Interviewer: What chemical problem does this site on 3-oxoacyl-[acyl-carrier-protein] reductase pose?

Designer: It offers a strand edge with backbone groups to pair, flanked by helices mixing greasy and charged side chains. A minibinder has to suit all of these at once. The structures and binding outcomes here are all predictions, with no measurements behind them.

Interviewer: The target sequence is: MLAPIALIRATVDAMIDRGFGRIVNITSSAVKAPIDILALSNGARSGLTGFVAGLSRRTVAHNVTINNLLPGQFDTDRLRANFAHSAGKDGDAGEVAERRRQQIPAGRFGTPDEFGAACAFLCSVQAGYLTGQNLLIDGGDYPGTF

The starting binder is: DELTPTARARFGDAGPRSSSESTSRASSPNVDVEVRLFPDGSAIVLVSAPAGVEIPVRARPSYDEEDDVPEETLTVTVRELR

The two are predicted to dock like this:
Amino acid sequence: MLAPIALIRATVDAMIDRGFGRIVNITSSAVKAPIDILALSNGARSGLTGFVAGLSRRTVAHNVTINNLLPGQFDTDRLRANFAHSAGKDGDAGEVAERRRQQIPAGRFGTPDEFGAACAFLCSVQAGYLTGQNLLIDGGDYPGTF
Amino acid sequence: DELTPTARARFGDAGPRSSSESTSRASSPNVDVEVRLFPDGSAIVLVSAPAGVEIPVRARPSYDEEDDVPEETLTVTVRELR
Repeated sequence: MLAPIALIRATVDAMIDRGFGRIVNITSSAVKAPIDILALSNGARSGLTGFVAGLSRRTVAHNVTINNLLPGQFDTDRLRANFAHSAGKDGDAGEVAERRRQQIPAGRFGTPDEFGAACAFLCSVQAGYLTGQNLLIDGGDYPGTF
Repeated sequence: DELTPTARARFGDAGPRSSSESTSRASSPNVDVEVRLFPDGSAIVLVSAPAGVEIPVRARPSYDEEDDVPEETLTVTVRELR
């Protein structure tokens, strides 16, 4: 948690001096529990989320944005390994994966291309009005954002 | 075409992660791109450019072109839109 904050503090002034910056924090925990991540943001004001929200309000006047990208379940080697582990020696990883897909309103996992496109937009010139936000990309898995 | 520096980082699978997966940027004077992967599997992407330069940024997942399945690799490629 503290390492991203230290890196942002070390780099943001140079971005301000240059008049353009895009900072995107990608969380590690949304694969397992995207609902828990959003609840922490709403109820506990996690350190990184609070830091981003506060700092971003000061940097955006200089065309420097800071956002968090929170991925849900994406079709990756890591996710497939998790299903194999959950199934165990006698289980069927395909059945574990299908049950998980059925729990997601989109009926599927996200693709690496979809994840990359969201990140690219947040880094683009066109995203200069979007800052301090948590972008949840999870196929509707989290039910509390309606 | 020639305005496009590229930075890469791999989001590795479970197991020990290298803190040195940041990549060098191309020597473009217009855009600096850094991607840093942290040991807990999280990452940060930082893009900077000179004031007044209008540079559309495309970041996309990287496929290992020599491999058959895309991984959790984030490649940020800055390309001029045409």

How do they meet?

Designer: The binder's fourth strand pairs with the target's edge through Ala43, Val45 and Val47, while its Ile44 and Leu46 reach a neighbouring helix. This is our running best, and it changes only when I say edits are kept.

Interviewer: Is N30D+D64V predicted to bind more strongly?

Designer: Yes, it appears to, and both edits are kept. Binder loop residue Asn30 only grazes target Arg18, whereas Asp30 makes a backbone hydrogen bond to it, and binder Ala49 now pairs with target Phe20. A negative charge plausibly suits the arginine's surroundings. Position 64 has no lasting contact either way.

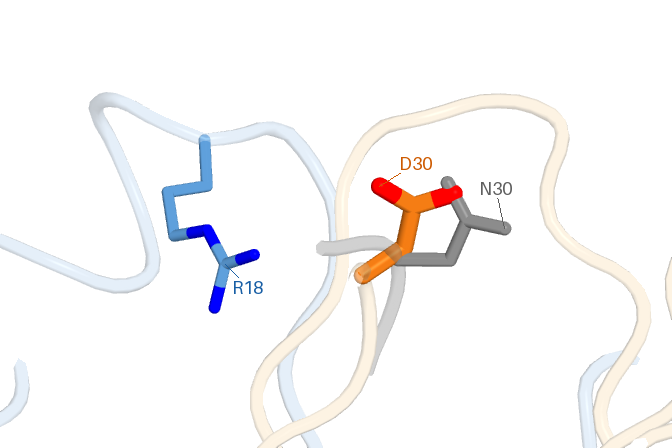
N30D beside target Arg18, with the old side chain gray, the new one orange and target residues blue. The close-ups each come from a single predicted structure, whose polar contacts are dashed; the text goes by what most predictions agree on, which may be fewer bonds.

Interviewer: Might I55R+R58P be expected to bind more poorly?

Designer: Yes, poorer binding is expected. The binder's Ile55 rests against target Phe20, but Arg55 finds no partner. Pro58, only brushing target Val125, removes a backbone NH from a binder strand. The pose moves, and several polar links to target Arg18 go.

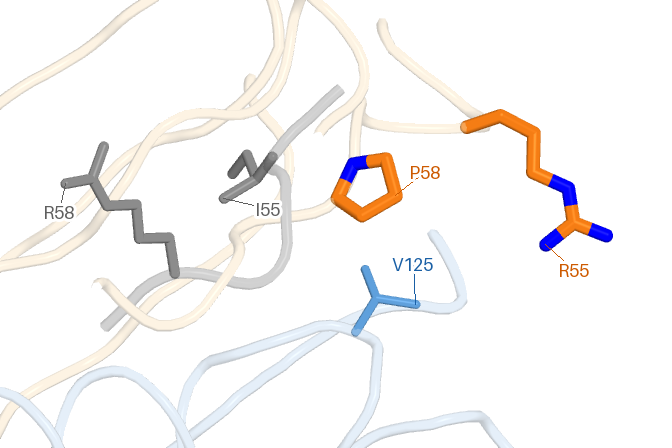
I55R+R58P near target Val125, with the old binder laid onto the new pose.

Interviewer: Compare V47I+I55F with the running best: which should bind more tightly?

Designer: The variant, by prediction, so both edits stay. Binder position 47 still pairs with target Arg22 and touches Cys123, and binder 55 still meets target Phe20. The larger hydrophobic side chains may fill these spots better. The binder also gains contacts with target Gly116 and Asp77.

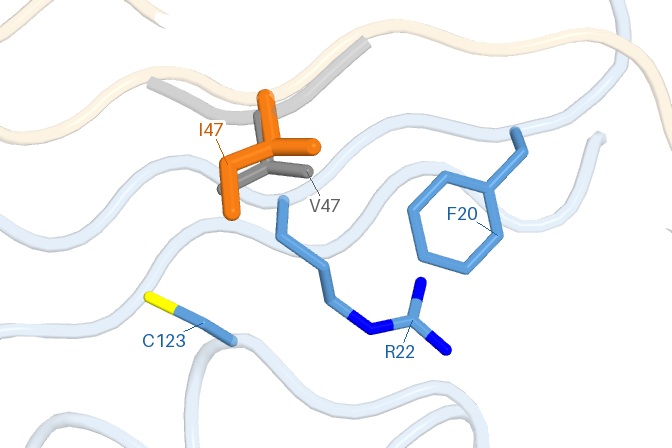
V47I with target Phe20, Arg22 and Cys123.

Interviewer: Is A9Y+E65I predicted to bind more strongly?

Designer: Yes, it appears stronger, and both are kept. Neither binder strand position holds a target contact before or after. Binder Phe55 now reaches target Val125, but the contacts don't really explain the gain.

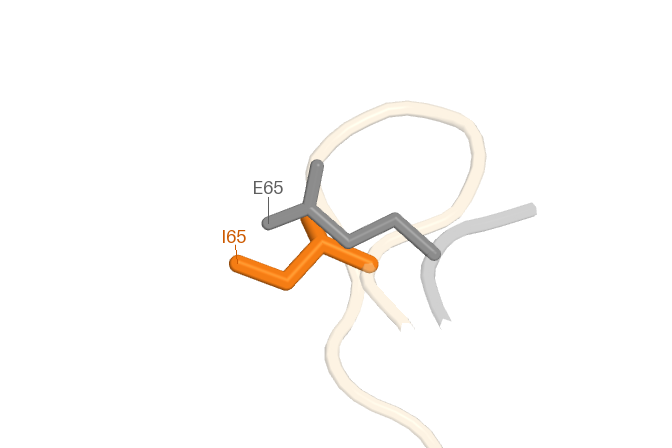
E65I, with no target residue close enough to draw.

Interviewer: Might F38H+A43L be expected to bind more poorly?

Designer: Yes, much poorer binding is expected. Binder His38 retains the phenylalanine's contacts with target Ala3 and Pro4 and adds Leu7, while binder Leu43 still pairs with target Ile26. The contacts leave the drop unexplained, though histidine is rather polar for that greasy patch.

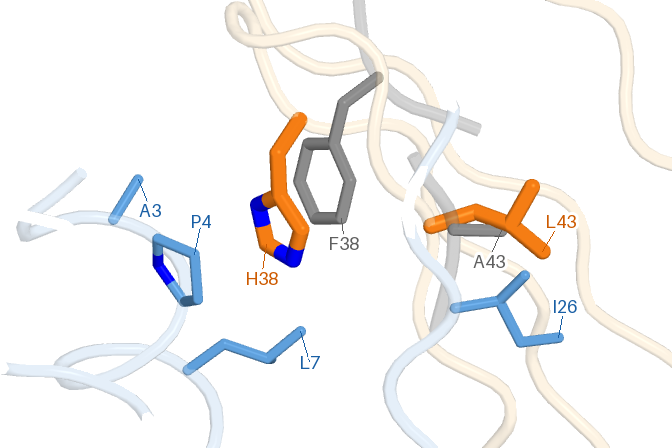
F38H+A43L with target Ala3, Pro4, Leu7 and Ile26.

Interviewer: Which should bind more tightly, I47A+E72Q or the running best?

Designer: The running best, by a wide predicted margin. Binder Ala47 keeps its backbone pairing but no longer reaches target Cys123. Binder Gln72 lies against target Thr76, having lost the glutamate's salt bridge to Arg78. Either loss could matter.

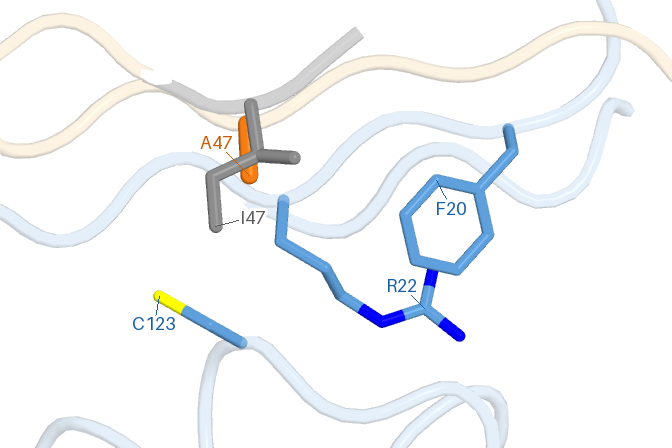
I47A with target Phe20, Arg22 and Cys123.

Interviewer: Is A49L+A51Y predicted to bind more strongly?

Designer: No, it appears far weaker, with no reliable placement on the target. In the running best, the binder's Ala49 and Ala51 make backbone hydrogen bonds to target Phe20 and Arg18 respectively. Such a close approach may leave little room for bulk.

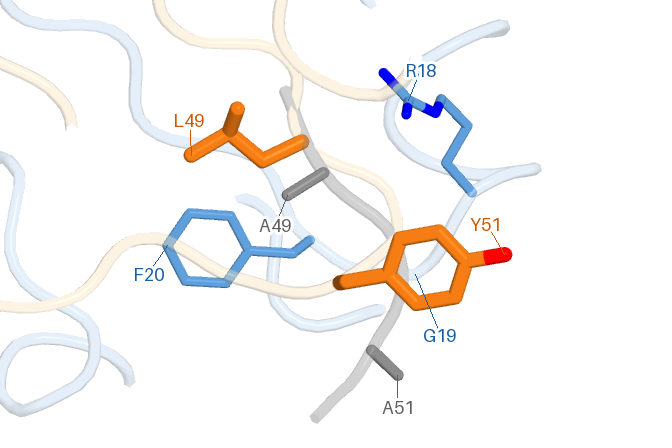
A49L+A51Y laid onto the earlier design's pose, with target Arg18, Gly19 and Phe20.

Interviewer: Might F55M+E72D be expected to bind more poorly?

Designer: Yes, far more poorly. Binder Met55 keeps target Phe20 but lets go of Val125, perhaps for want of a broad ring. The shorter binder Asp72 touches target Thr76 instead of forming the salt bridge with Arg78.

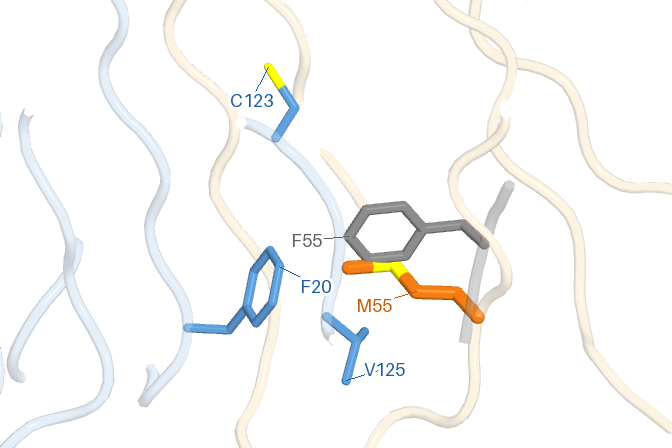
F55M with target Phe20, Cys123 and Val125.

Interviewer: Compare F38N+I47V with the running best: which is predicted to hold more tightly?

Designer: The running best, by far. Binder Asn38 loses target Ala3 and hardly reaches Pro4. Binder Val47 keeps the isoleucine's partners, but binder Val45 leaves target Cys123 and the pairing with Phe20 goes. Both edits remove hydrophobic surface, a likely cost.

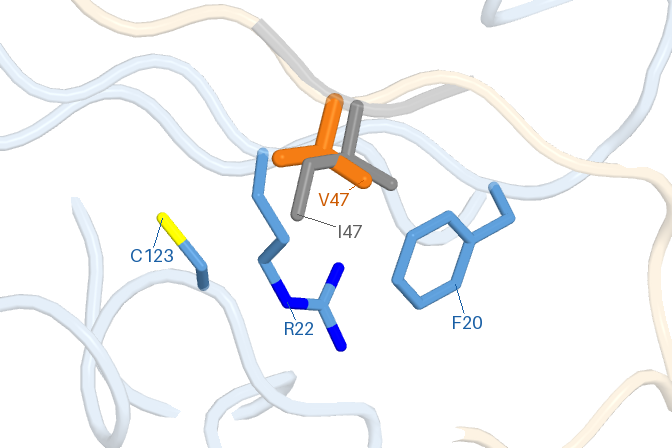
I47V with target Phe20, Arg22 and Cys123.

Interviewer: Is V45A+A51V predicted to bind more strongly?

Designer: No, it appears much weaker, and its pose is uncertain. The binder's Val45 pairs with target Val24 and touches Cys123; alanine offers less surface and favors strands less. Valine at binder 51 may also crowd target Gly19.

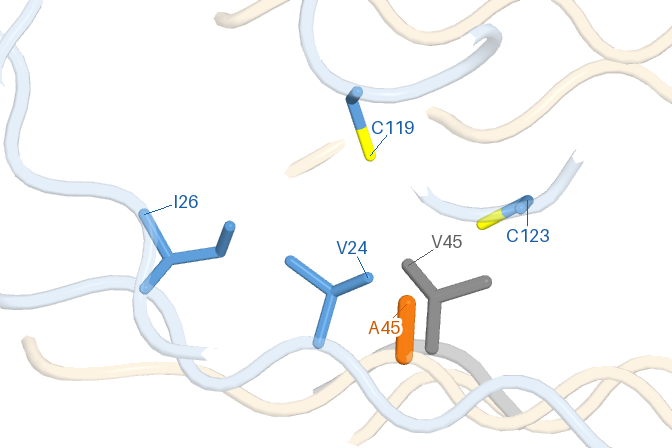
V45A with target Val24, Ile26, Cys119 and Cys123.

Interviewer: Might A59L+Y63E be expected to bind more poorly?

Designer: Yes, a large loss is expected. On the binder's fifth strand, Leu59 trades target Gly116 for Ala120 while keeping Cys119. Binder Glu63 gives up the tyrosine's contacts with target Asp77 and Arg78, possibly repelled by the aspartate.

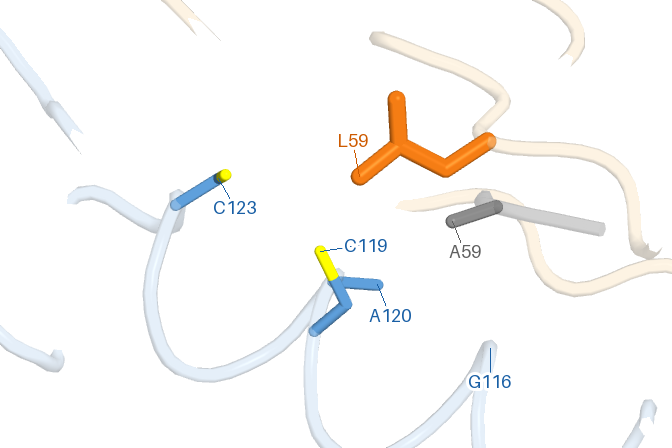
A59L with target Gly116, Cys119, Ala120 and Cys123.

Interviewer: Which should bind more tightly, E21N+L46D or the running best?

Designer: The running best is heavily favored, and the variant has no dependable pose. Binder Glu21 only skims target Ala3, but binder Leu46 nestles among target Leu7, Met15 and Ile23. Burying a charge there is the likelier problem.

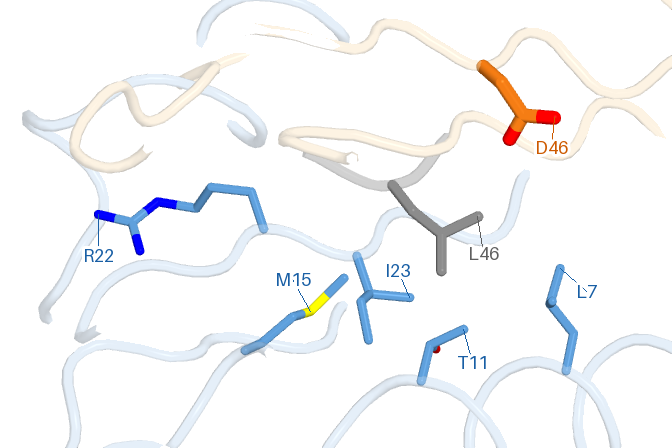
L46D laid onto the earlier design's pose, with target Leu7, Thr11, Met15, Arg22 and Ile23.

Interviewer: Is F55L+R60N predicted to bind more strongly?

Designer: No, it appears far weaker. Binder Leu55 keeps target Phe20 but swaps side-chain contact with Val125 for a backbone hydrogen bond. Neutral binder Asn60 loses the arginine's salt bridge to target Asp113, and the binder repositions.

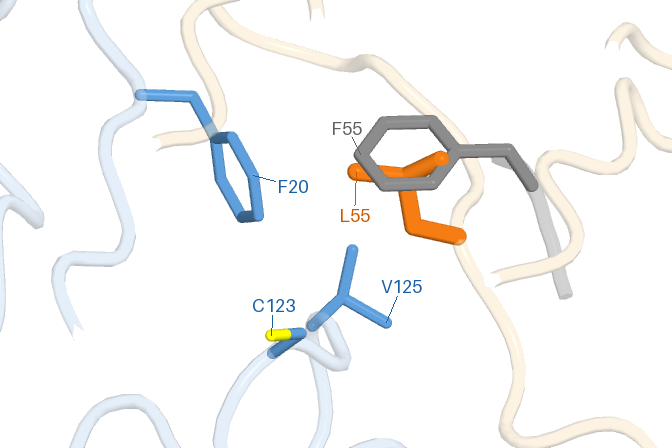
F55L with target Phe20, Cys123 and Val125.

Interviewer: Might A51T+V57W be expected to bind more poorly?

Designer: Yes, much more poorly. Binder Thr51 adds a hydrogen bond to the backbone of target Arg18 but loses Gly19. Binder Trp57 abandons the valine's seat on target Ala120 and Cys123, and the pose changes, suggesting the ring doesn't fit.

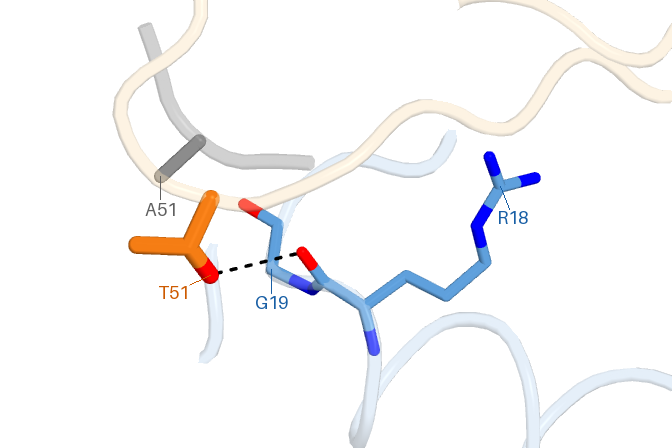
A51T with target Arg18 and Gly19.

Interviewer: Compare D40Y+A59F with the running best: which should bind more tightly?

Designer: The running best, by a large computed margin. Binder Tyr40 preserves the backbone hydrogen bond to target Ser28. Binder Phe59 moves from target Gly116 and Cys119 to Ala120, Phe121 and Gln126. Its bulk may force the altered pose, in which binder Pro61 leaves target Pro112.

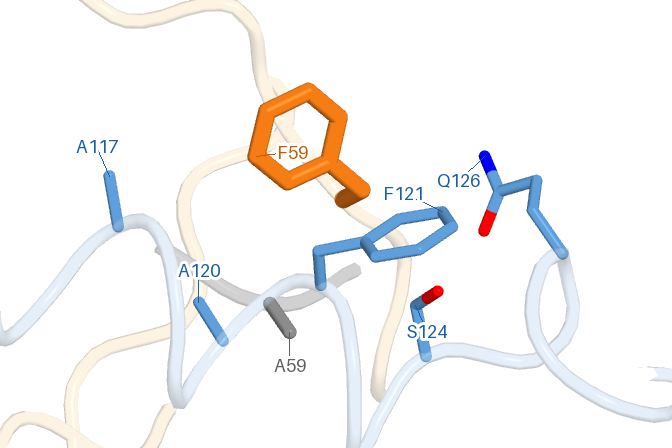
A59F with target Ala117, Ala120, Phe121, Ser124 and Gln126, the old binder laid onto the new pose.

Interviewer: Is D30F+D40N predicted to bind more strongly?

Designer: No, it appears much weaker. Binder Phe30 loses the hydrogen bond to target Arg18, binder Asn40 loses the one to target Ser28, and the pose slips. These loop aspartates may help hold opposite ends of the interface.

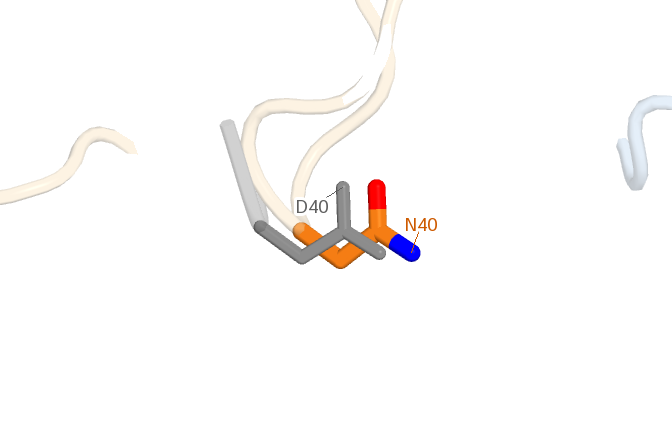
D40N, with no target residue close enough to draw.

Interviewer: Might S42I+L74W be expected to bind more poorly?

Designer: Yes, far poorer binding is expected. Binder position 42 switches from target Thr27 to Pro4, and binder Trp74 presses on target Ile26 and Phe115, which leucine scarcely reaches. The added bulk seems to displace the pairing strand, whose Ala43 and Ile44 lose contacts.

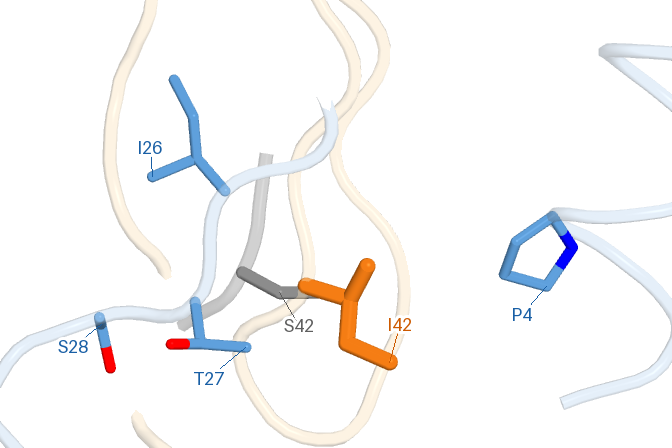
S42I with target Pro4, Ile26, Thr27 and Ser28.

Interviewer: Which should bind more tightly, A49E+R60K or the running best?

Designer: The running best is predicted to, by far; the variant can't be placed with confidence. Binder Lys60 retains the charge that lets arginine pair with target Asp113. I suspect binder Glu49 more, since it puts size and charge where alanine lies against target Phe20.

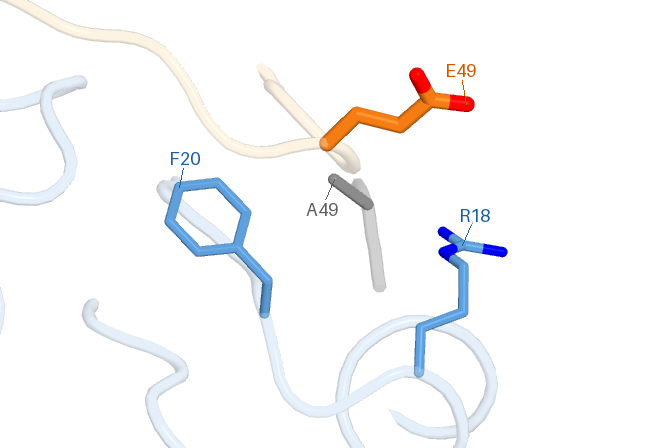
A49E with target Arg18 and Phe20.

Interviewer: Is P50R+A59V predicted to bind more strongly?

Designer: Yes, it appears stronger, and both are kept. Binder Val59 retains target Gly116 and Cys119 and adds Ala120, so it may fill space that leucine and phenylalanine overfill. Binder Arg50 only brushes target Arg18, much like the proline. The gain comes despite binder Arg60 losing its salt bridge to target Asp113.

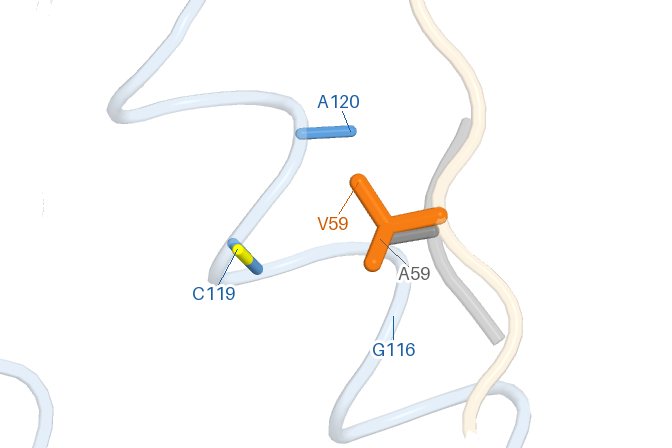
A59V with target Gly116, Cys119 and Ala120.

Interviewer: Which design comes out best overall?

Designer: That one, carrying A9Y+N30D+V47I+P50R+I55F+A59V+D64V+E65I. It is predicted to bind far better than the start, with a confidently modelled interface. Its sequence is: DELTPTARYRFGDAGPRSSSESTSRASSPDVDVEVRLFPDGSAIVLISARAGVEFPVRVRPSYVIEDDVPEETLTVTVRELR

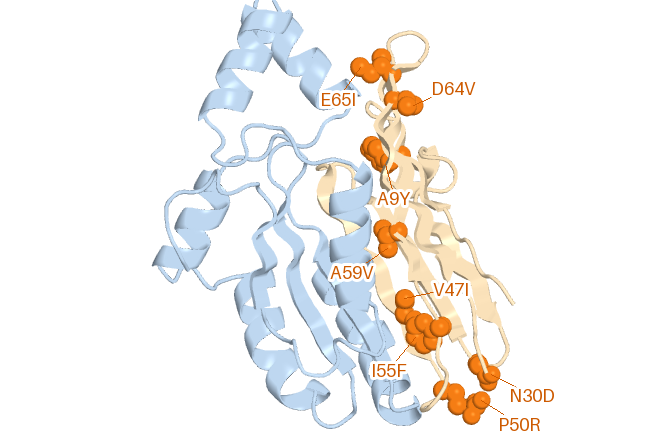
The final complex, target pale blue and binder pale orange, with side chains that differ from the start as orange spheres.

Interviewer: What does this target want from a binder?

Designer: The edits come in pairs, so individual credit is inferred. The predictions favor a strand whose positions 43, 45, 47 and 49 pair with target Ile26, Val24, Arg22 and Phe20. The binder's Ile44 and Leu46 cover target Leu7 and Ile23, its Val45 and Ile47 cover Cys123, and its Phe38 covers Pro4.

Around that core, they favor binder Phe55 across target Phe20 and Val125, compact valines at binder 57 and 59 against the helix bearing target Ala120, and binder Tyr63 by target Asp77 and Arg78. The binder's Asp30, Asp32 and Ser48 supply polar partners for target Arg18.

They disfavor enlarging the binder's alanines at 49 and 51, putting large rings at 57 or 59, trimming 45 or 47, and placing polar or charged side chains at 38, 46 or 55.